# Designing a minibinder against ribosomal protein bL17

The surface this binder covers runs from a target helix, across several strands, to an arginine-rich loop. The target is large ribosomal subunit protein bL17 from the Cyanobacteriota/Melainabacteria group, and the binder is a 72-residue minibinder with two helices. All complexes here are modelled, so structures and binding outcomes alike are predictions rather than measurements.

Target sequence: MRHRKGNAKLSKPTDQRLAMLRSIVRSLFIYGHVNVTVTRAKEARRMAEKLITCAKTNDLFSRRKVESVLHDQAVVTNIFKSFPERFEGRAGGYTRIIKIGRRRGDAALLARLELV

Starting binder: MSKKLSLSEILDLLEYQHIELALKVRKIAHEIIEELFSGYSEEIIEELKKIANKIINEIFDKLFNAIFYEDQ

Computed backbone of the complex, before any changes:
Amino acid sequence: MRHRKGNAKLSKPTDQRLAMLRSIVRSLFIYGHVNVTVTRAKEARRMAEKLITCAKTNDLFSRRKVESVLHDQAVVTNIFKSFPERFEGRAGGYTRIIKIGRRRGDAALLARLELV
Amino acid sequence: MSKKLSLSEILDLLEYQHIELALKVRKIAHEIIEELFSGYSEEIIEELKKIANKIINEIFDKLFNAIFYEDQ
Repeated sequence: MRHRKGNAKLSKPTDQRLAMLRSIVRSLFIYGHVNVTVTRAKEARRMAEKLITCAKTNDLFSRRKVESVLHDQAVVTNIFKSFPERFEGRAGGYTRIIKIGRRRGDAALLARLELV
Repeated sequence: MSKKLSLSEILDLLEYQHIELALKVRKIAHEIIEELFSGYSEEIIEELKKIANKIINEIFDKLFNAIFYEDQ
């Protein structure tokens, strides 16, 4: 089995990278926003918006899917209670990314990822 | 040998630890609230938890700015 046949990104996320994205999304859902680099904000946004769509569907399969991603039952329960009403009538665009400046040390662009 | 963590990778890991600490502090605060106010209604306990989340969020926003953000 070969997976190193050239291209931009063929590697699977590491456990640490995936754990980091989960933590960003948990913080977003708990606190309403999170500050990270623009790169991490964009990755976390994709995960977060899929989970919000699942919460709006609000059935058993959607709930189990969200649980398998977040690994945090309390957060899952909260978003399945509140997000269907909060995002009623929206078909996407549940989050926004606001650039907030540069990071010390490497000048990476920092962003605030927040719920709309 | 060329395997090493870049500065950007180190800073990303520090940001991750900052986020994890905020989540841990929230869990501790919520446990304390449930213990101290166990005789109160569920509505009051949930409001206290929301206030705690807001305070924690403000503290960690200030810490994020102090540690990671340099723009003047």

Each candidate is made from the current lead, initially the starting binder, and compared with it. Mutations carry forward only where stated. Target residues are labelled as such, and all others belong to the binder.

1. Is the candidate with L11→M, E15→A and A22→L predicted to improve on the current lead?

Prediction: No, a large step backward. L11 rests against target R103, G105 and D106, whereas methionine reaches only the arginine. A15 gives up a salt bridge to that same arginine. These losses probably outweigh the new packing of L22 against target Y31.

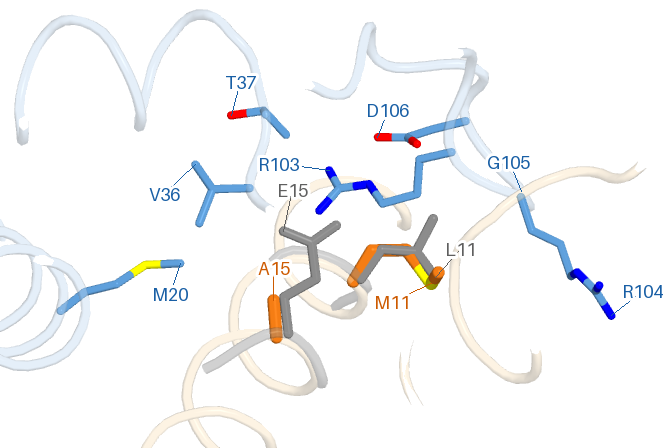
L11→M and E15→A near target R103, G105 and D106, with old side chains gray, new ones orange and target residues blue. Dashes in these pictures mark polar contacts in a single prediction; the text goes by what most predictions agree on, which may be fewer bonds.

2. Does binding get better or worse with L7→R, L23→R and Y69→W?

Prediction: Worse, most likely. R7 adds a hydrogen bond to the backbone of target G105. R23 pairs with target D72 but brings positive charge close to target R26, a plausible penalty. W69 loses the tyrosine's packing against target G101 and L110.

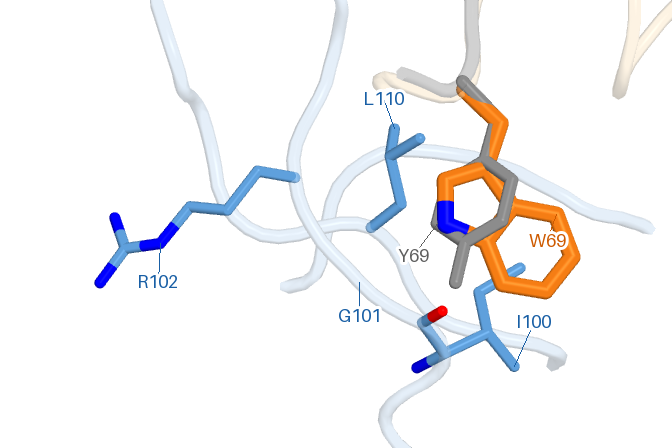
Y69→W beside target I100, G101 and L110.

3. What would you expect from E15→D, A22→F, F68→Y and Y69→A?

Prediction: Expect much weaker binding. The shorter D15 keeps its salt bridge to target R103, but neither position 15 nor 68 still packs against that arginine. A69 cannot cover target I100, G101 and L110 as tyrosine does. The packing F22 adds at target Y31 apparently fails to compensate.

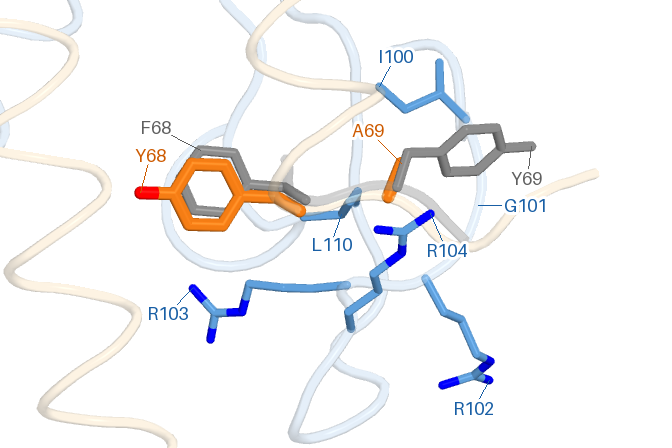
Y69→A and F68→Y near target I100, R103 and L110.

4. Is the combined effect of S8→N, E20→A and N57→F on affinity enhancing, neutral or detrimental?

Prediction: Strongly detrimental. Each mutation removes a hydrogen bond, to target D106, S23 and H33 respectively, and A20 also drops the salt bridge to target R26. F57 lies against target Y31 and H33, seemingly a poor exchange for those polar links.

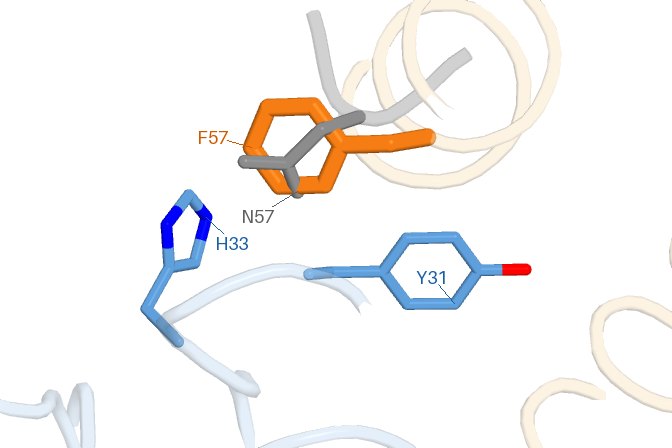
N57→F beside target Y31 and H33.

5. Would you expect I19→Q, E20→M, F68→Q and E70→P to loosen the binder's hold?

Prediction: Yes, it loosens greatly. This candidate cannot be placed reliably on the target, so its contacts are unknown. In the current lead, I19 nestles against target S23, I24 and V34, a largely nonpolar patch that may suit glutamine poorly. Proline could also disturb the backbone hydrogen bond between position 70 and target R102.

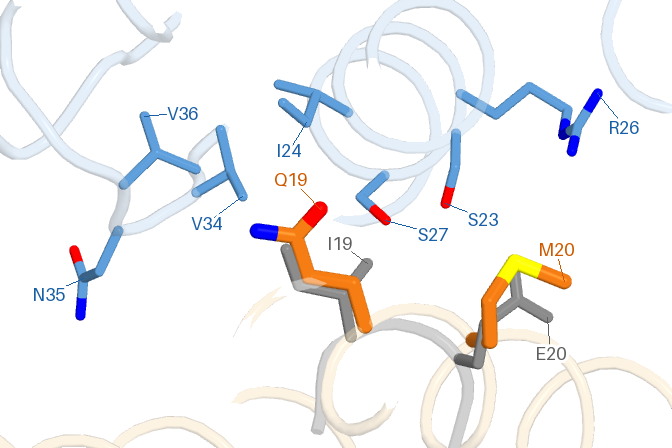
I19→Q and E20→M near target S23, I24, R26 and V34.

6. Is A66→E predicted to be an improvement on the current lead?

Prediction: No, roughly equal. Near the end of the second helix, A66 only grazes target R104, while E66 makes a backbone hydrogen bond to it. Elsewhere, E20 loses its salt bridge to target R26 and N57 its hydrogen bond to target H33, perhaps cancelling the gain.

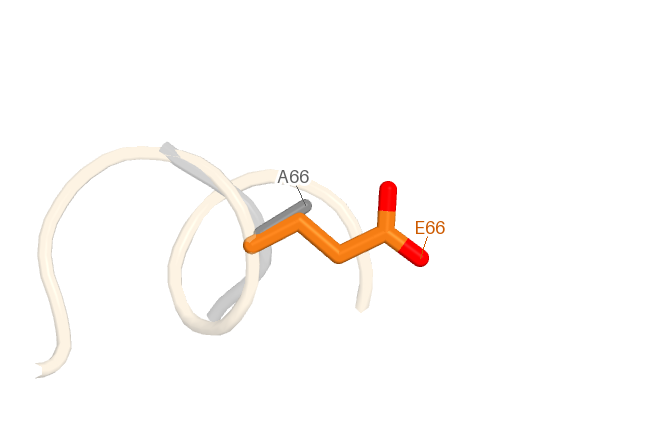
A66→E, with the old binder laid onto the new pose and no target residue close enough to draw.

7. Do S8→Q, A22→L and K27→Q make binding worse or better?

Prediction: Far worse, most likely. Q8 loses the serine's hydrogen bond to target D106, and L22 trades a backbone hydrogen bond to target Y31 for packing. Position 27 has no lasting contact in either form. The lost bonds may matter, along with the separation of I56 from target Y31.

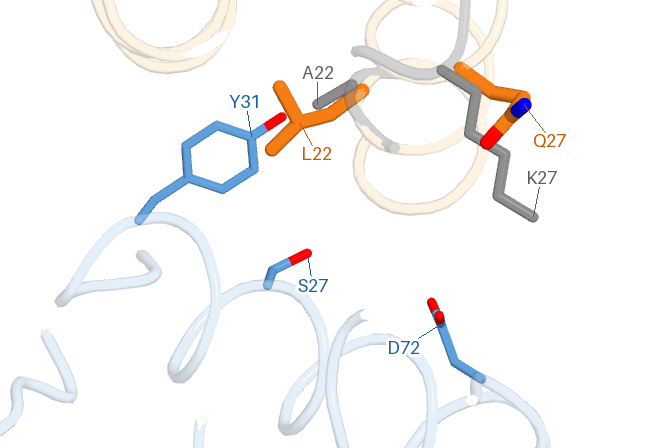
A22→L and K27→Q near target S27, Y31 and D72.

8. What would you expect if Y16→V, A22→S, R26→N and F68→E were applied to the binder?

Prediction: Expect stronger binding, probably. The hydroxyl of S22 adds a hydrogen bond to target Y31. Otherwise the mutated positions lose contact: V16 touches only target M20, N26 withdraws from target I30 and Y31, and E68 leaves target R103 while keeping its backbone bond to target R104. A more negative binder may suit this basic surface, though no mutation is isolated. All four carry forward into the current lead.

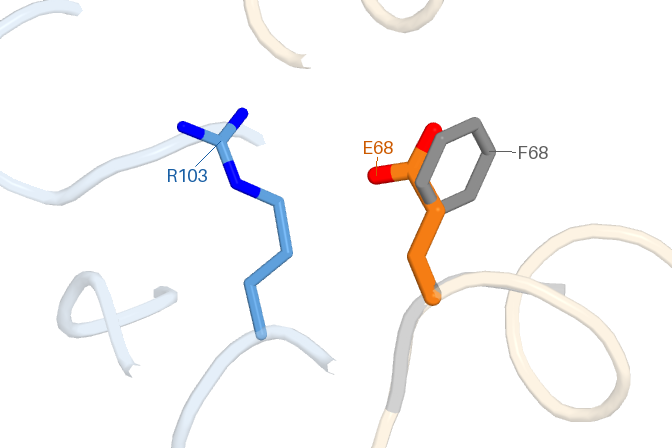
F68→E beside target R103.

9. How would you classify the effect of N26→K on affinity: enhancing, neutral or detrimental?

Prediction: Strongly detrimental. N26, on the first helix, merely brushes target I30 and Y31, and the lysine candidate has no dependable placement. Added positive charge might be unwelcome, but the starting binder accommodates arginine here, and the contacts do not explain so large a drop.

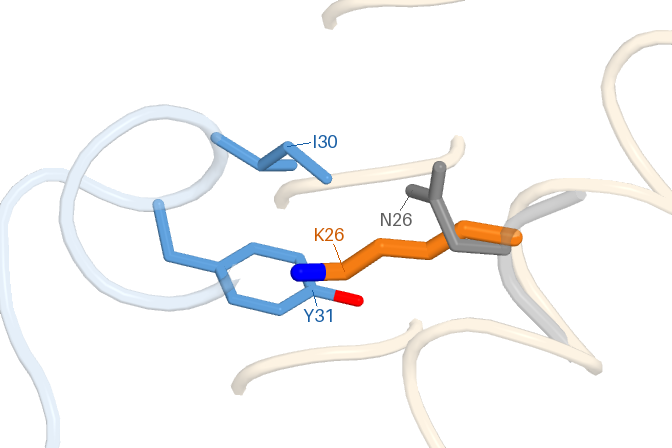
N26→K laid onto the earlier design's pose, near target I30 and Y31.

10. Would E70→Q loosen the hold on the target?

Prediction: No, the hold is about unchanged. In the binder's tail, E70 bonds backbone to backbone with target R102 and leans on target R104. Q70 only skims target I100, which suggests those contacts are dispensable in this setting.

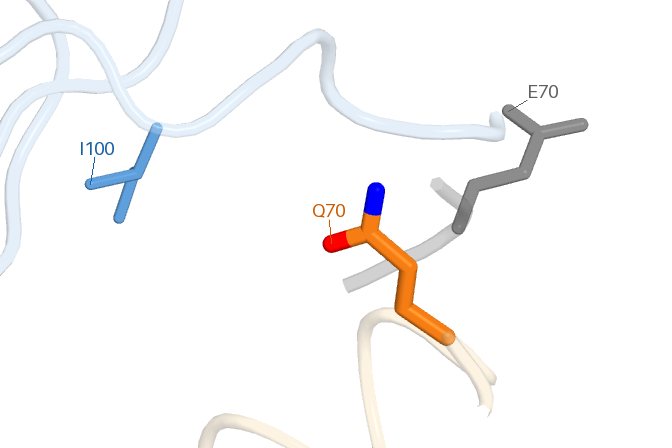
E70→Q near target I100, with the old binder laid onto the new pose.

11. Are S8→N, N53→K and E68→D together predicted to improve on the current lead?

Prediction: No, a large step backward. The original residues span the interface: S8 bonds to target D106, N53 touches target Y31, and E68 pairs with the backbone of target R104. The new complex is too uncertain to show which mutation does the harm.

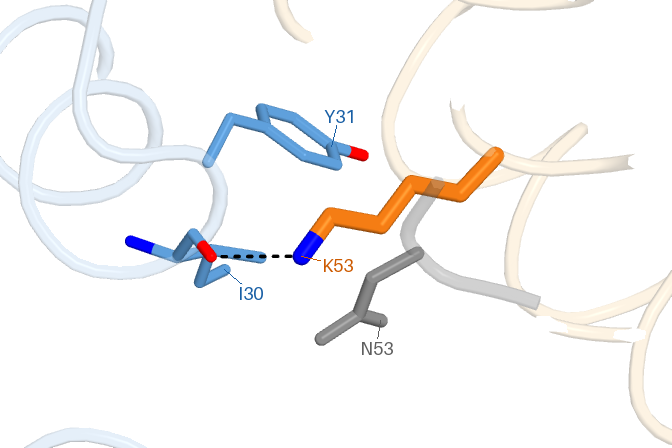
N53→K near target I30 and Y31.

12. Is binding better or worse with V16→Y, N26→R, H30→N and E68→F?

Prediction: Worse, most likely. Three starting residues return with their packing: Y16 against target A19, M20 and S23, binder R26 against target I30 and Y31, and F68 against target R103. Position 30 stays out of contact. S22 is retained, which hints that it alone does not account for the gain in candidate 8.

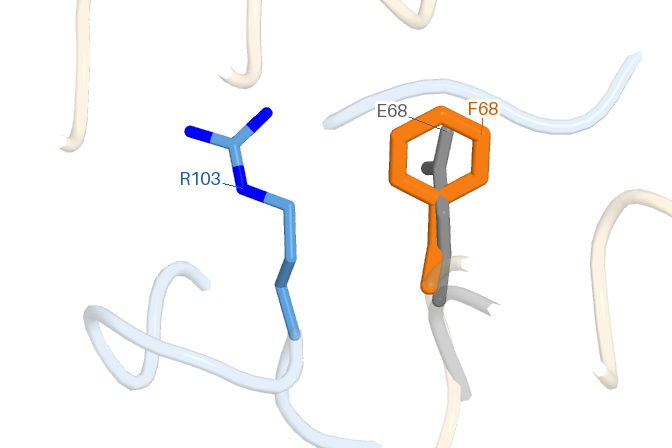
E68→F beside target R103.

13. What should you expect from S22→L, F64→I, N65→Q and D71→F?

Prediction: Expect much weaker binding. F64 spreads over target N35, I100 and L110, while the smaller isoleucine holds none of them. L22 lacks the hydroxyl that bonds to target Y31, and Q65 and F71 offer little contact. Backbone bonds to target R102 and R104 also vanish, so the F64 ring may help seat this end of the binder.

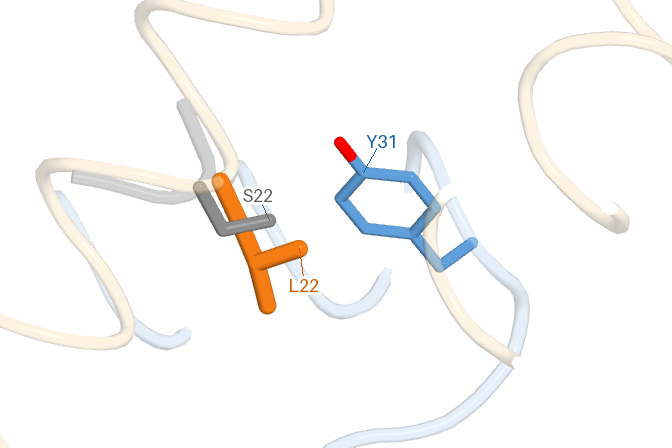
S22→L beside target Y31.

14. Are L11→Y, D12→E, E68→F and D71→K enhancing, neutral or detrimental for affinity?

Prediction: Detrimental. E12 keeps the aspartate's charge yet loses its salt bridge to target R103, suggesting that side-chain length matters here. Y11 exchanges contact with target D106 for target R104, and F68 regains packing against target R103. K71 finds no partner and adds positive charge opposite a basic target.

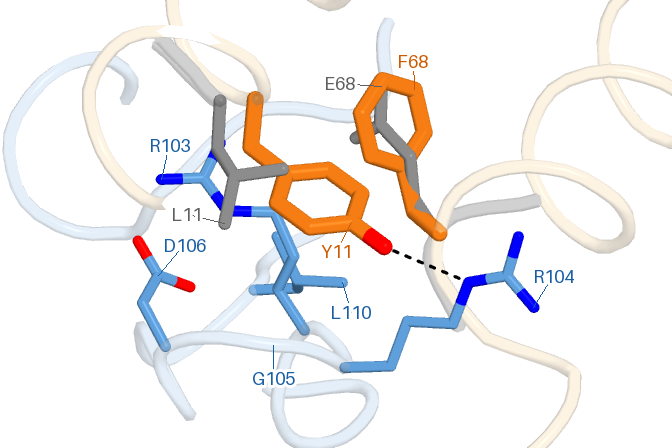
L11→Y and E68→F near target R103, R104, G105 and D106.

15. Would you expect D61→H, Y69→L and E70→W to loosen the binder's grip?

Prediction: Yes, it loosens. Position 61 switches its hydrogen bond from target H33 to target N35. L69 loses the tyrosine's bond and packing with target I100, and W70 lets go of target R102 and R104. Since candidate 10 tolerates similar losses at position 70, the other two mutations are plausible suspects.

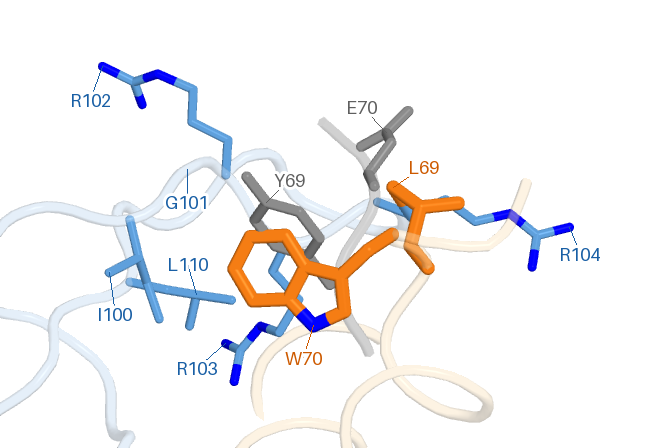
Y69→L and E70→W near target I100, R102 and R104, with the old binder laid onto the new pose.

16. Is N57→A predicted to improve on the current lead?

Prediction: Yes, an improvement. On the second helix, alanine touches target Y31 just as asparagine does. N26 now settles against that ring and D61 bonds to target N35, although S22 loses its side-chain bond and N53 its packing with target Y31. A small side chain may let the helices seat more comfortably. A57 joins the current lead.

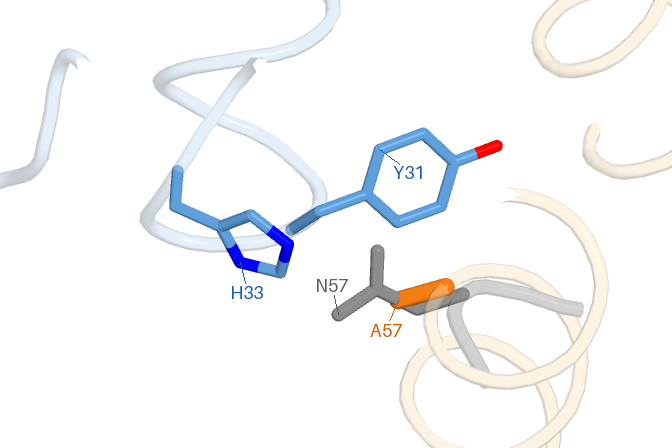
N57→A beside target Y31 and H33.

17. Does binding get worse or better with K3→Y, N26→F and I67→W?

Prediction: Worse, most likely. F26 leaves target Y31 for target I30 and A74, while I19 loses touch with target I24. Position 3 stays off the interface, and position 67 still only grazes target R104. The ring at position 26 may shift the first helix unfavorably.

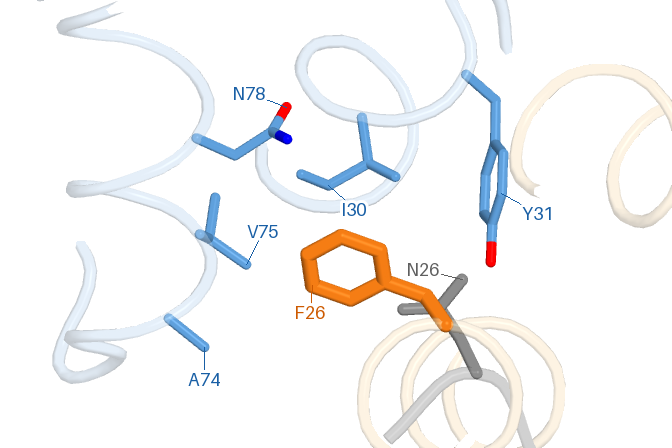
N26→F near target I30, Y31 and A74.

18. What would you expect from V16→Y alone?

Prediction: Expect roughly unchanged binding. Valine touches only target M20, and tyrosine extends to target A19 and S23. Meanwhile, the salt bridge with target R40 passes from E15 to D12. The broader coverage of the target helix appears to bring no net benefit.

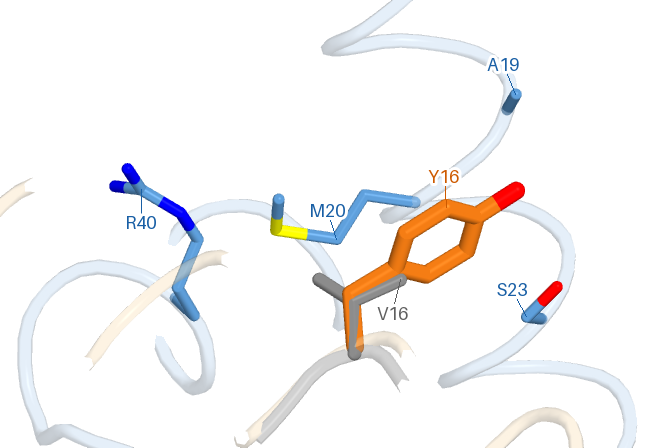
V16→Y near target A19, M20, S23 and R40.

19. How would you classify V16→Y, E68→F and Y69→V together: enhancing, neutral or detrimental?

Prediction: Enhancing. Y16 again covers target A19, M20 and S23, and F68 preserves the backbone pairing with target R104. V69 releases target I100 and G101, stays against target L110 and gains a backbone hydrogen bond to target R104. Because V16→Y alone is neutral, the gain probably involves position 68, 69 or both, perhaps through a better fit along the target loop. All three mutations are kept.

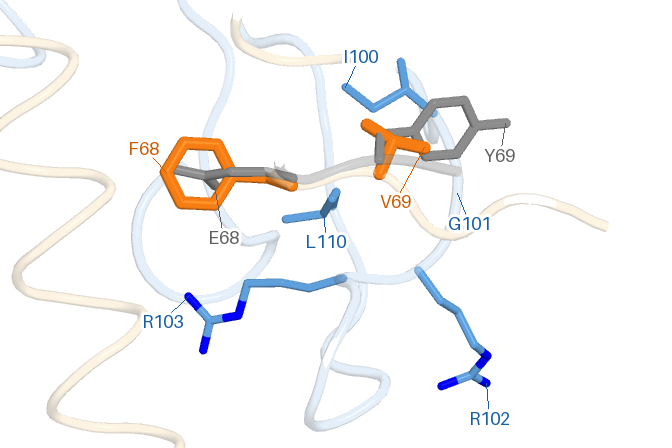
Y69→V and E68→F near target I100, R103 and L110.

Candidate 19 is the best design overall, with a confidently modelled interface and far better predicted binding than the start. Its net mutations are A22→S, R26→N, N57→A and Y69→V.

Final binder: MSKKLSLSEILDLLEYQHIELSLKVNKIAHEIIEELFSGYSEEIIEELKKIANKIIAEIFDKLFNAIFVEDQ

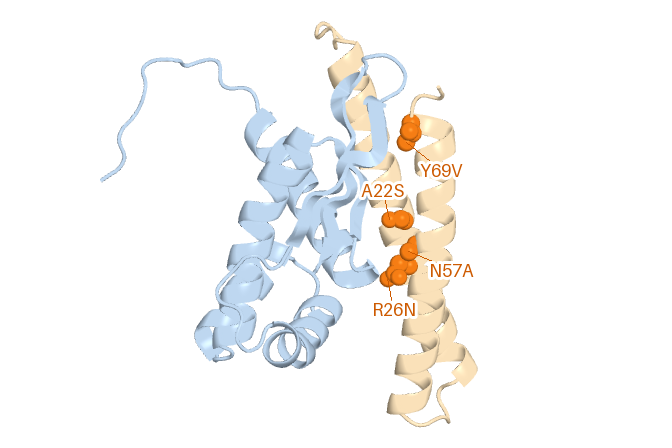
The final complex, with the target pale blue, the binder pale orange and side chains that differ from the start as orange spheres.

At the target's basic patch, the predictions favor acidic D12 and E15 facing target R103, with D12 also reaching target R40. Beside them, S8 bonds to target D106 and L11 lies along the loop. Nonpolar I19 and L23 cover the target helix, where position 16 accepts valine or tyrosine. Around target Y31, the preference is for compact side chains: S22, N26 and A57.

On the target strands, the predictions favor D61 bonding to target H33, N35 and R112, and aromatic F64 against target N35 and L110. Positions 66 to 70 hold target R102 and R104 mainly through backbone hydrogen bonds, with valine at 69 suiting phenylalanine at 68.

The clearest choice to avoid is lysine at position 26. Leucine at 22, arginine at 23 and replacements of S8, L11, E15, E20 or F64 also appear only in candidates predicted to bind more weakly, though always alongside other mutations that may share the blame.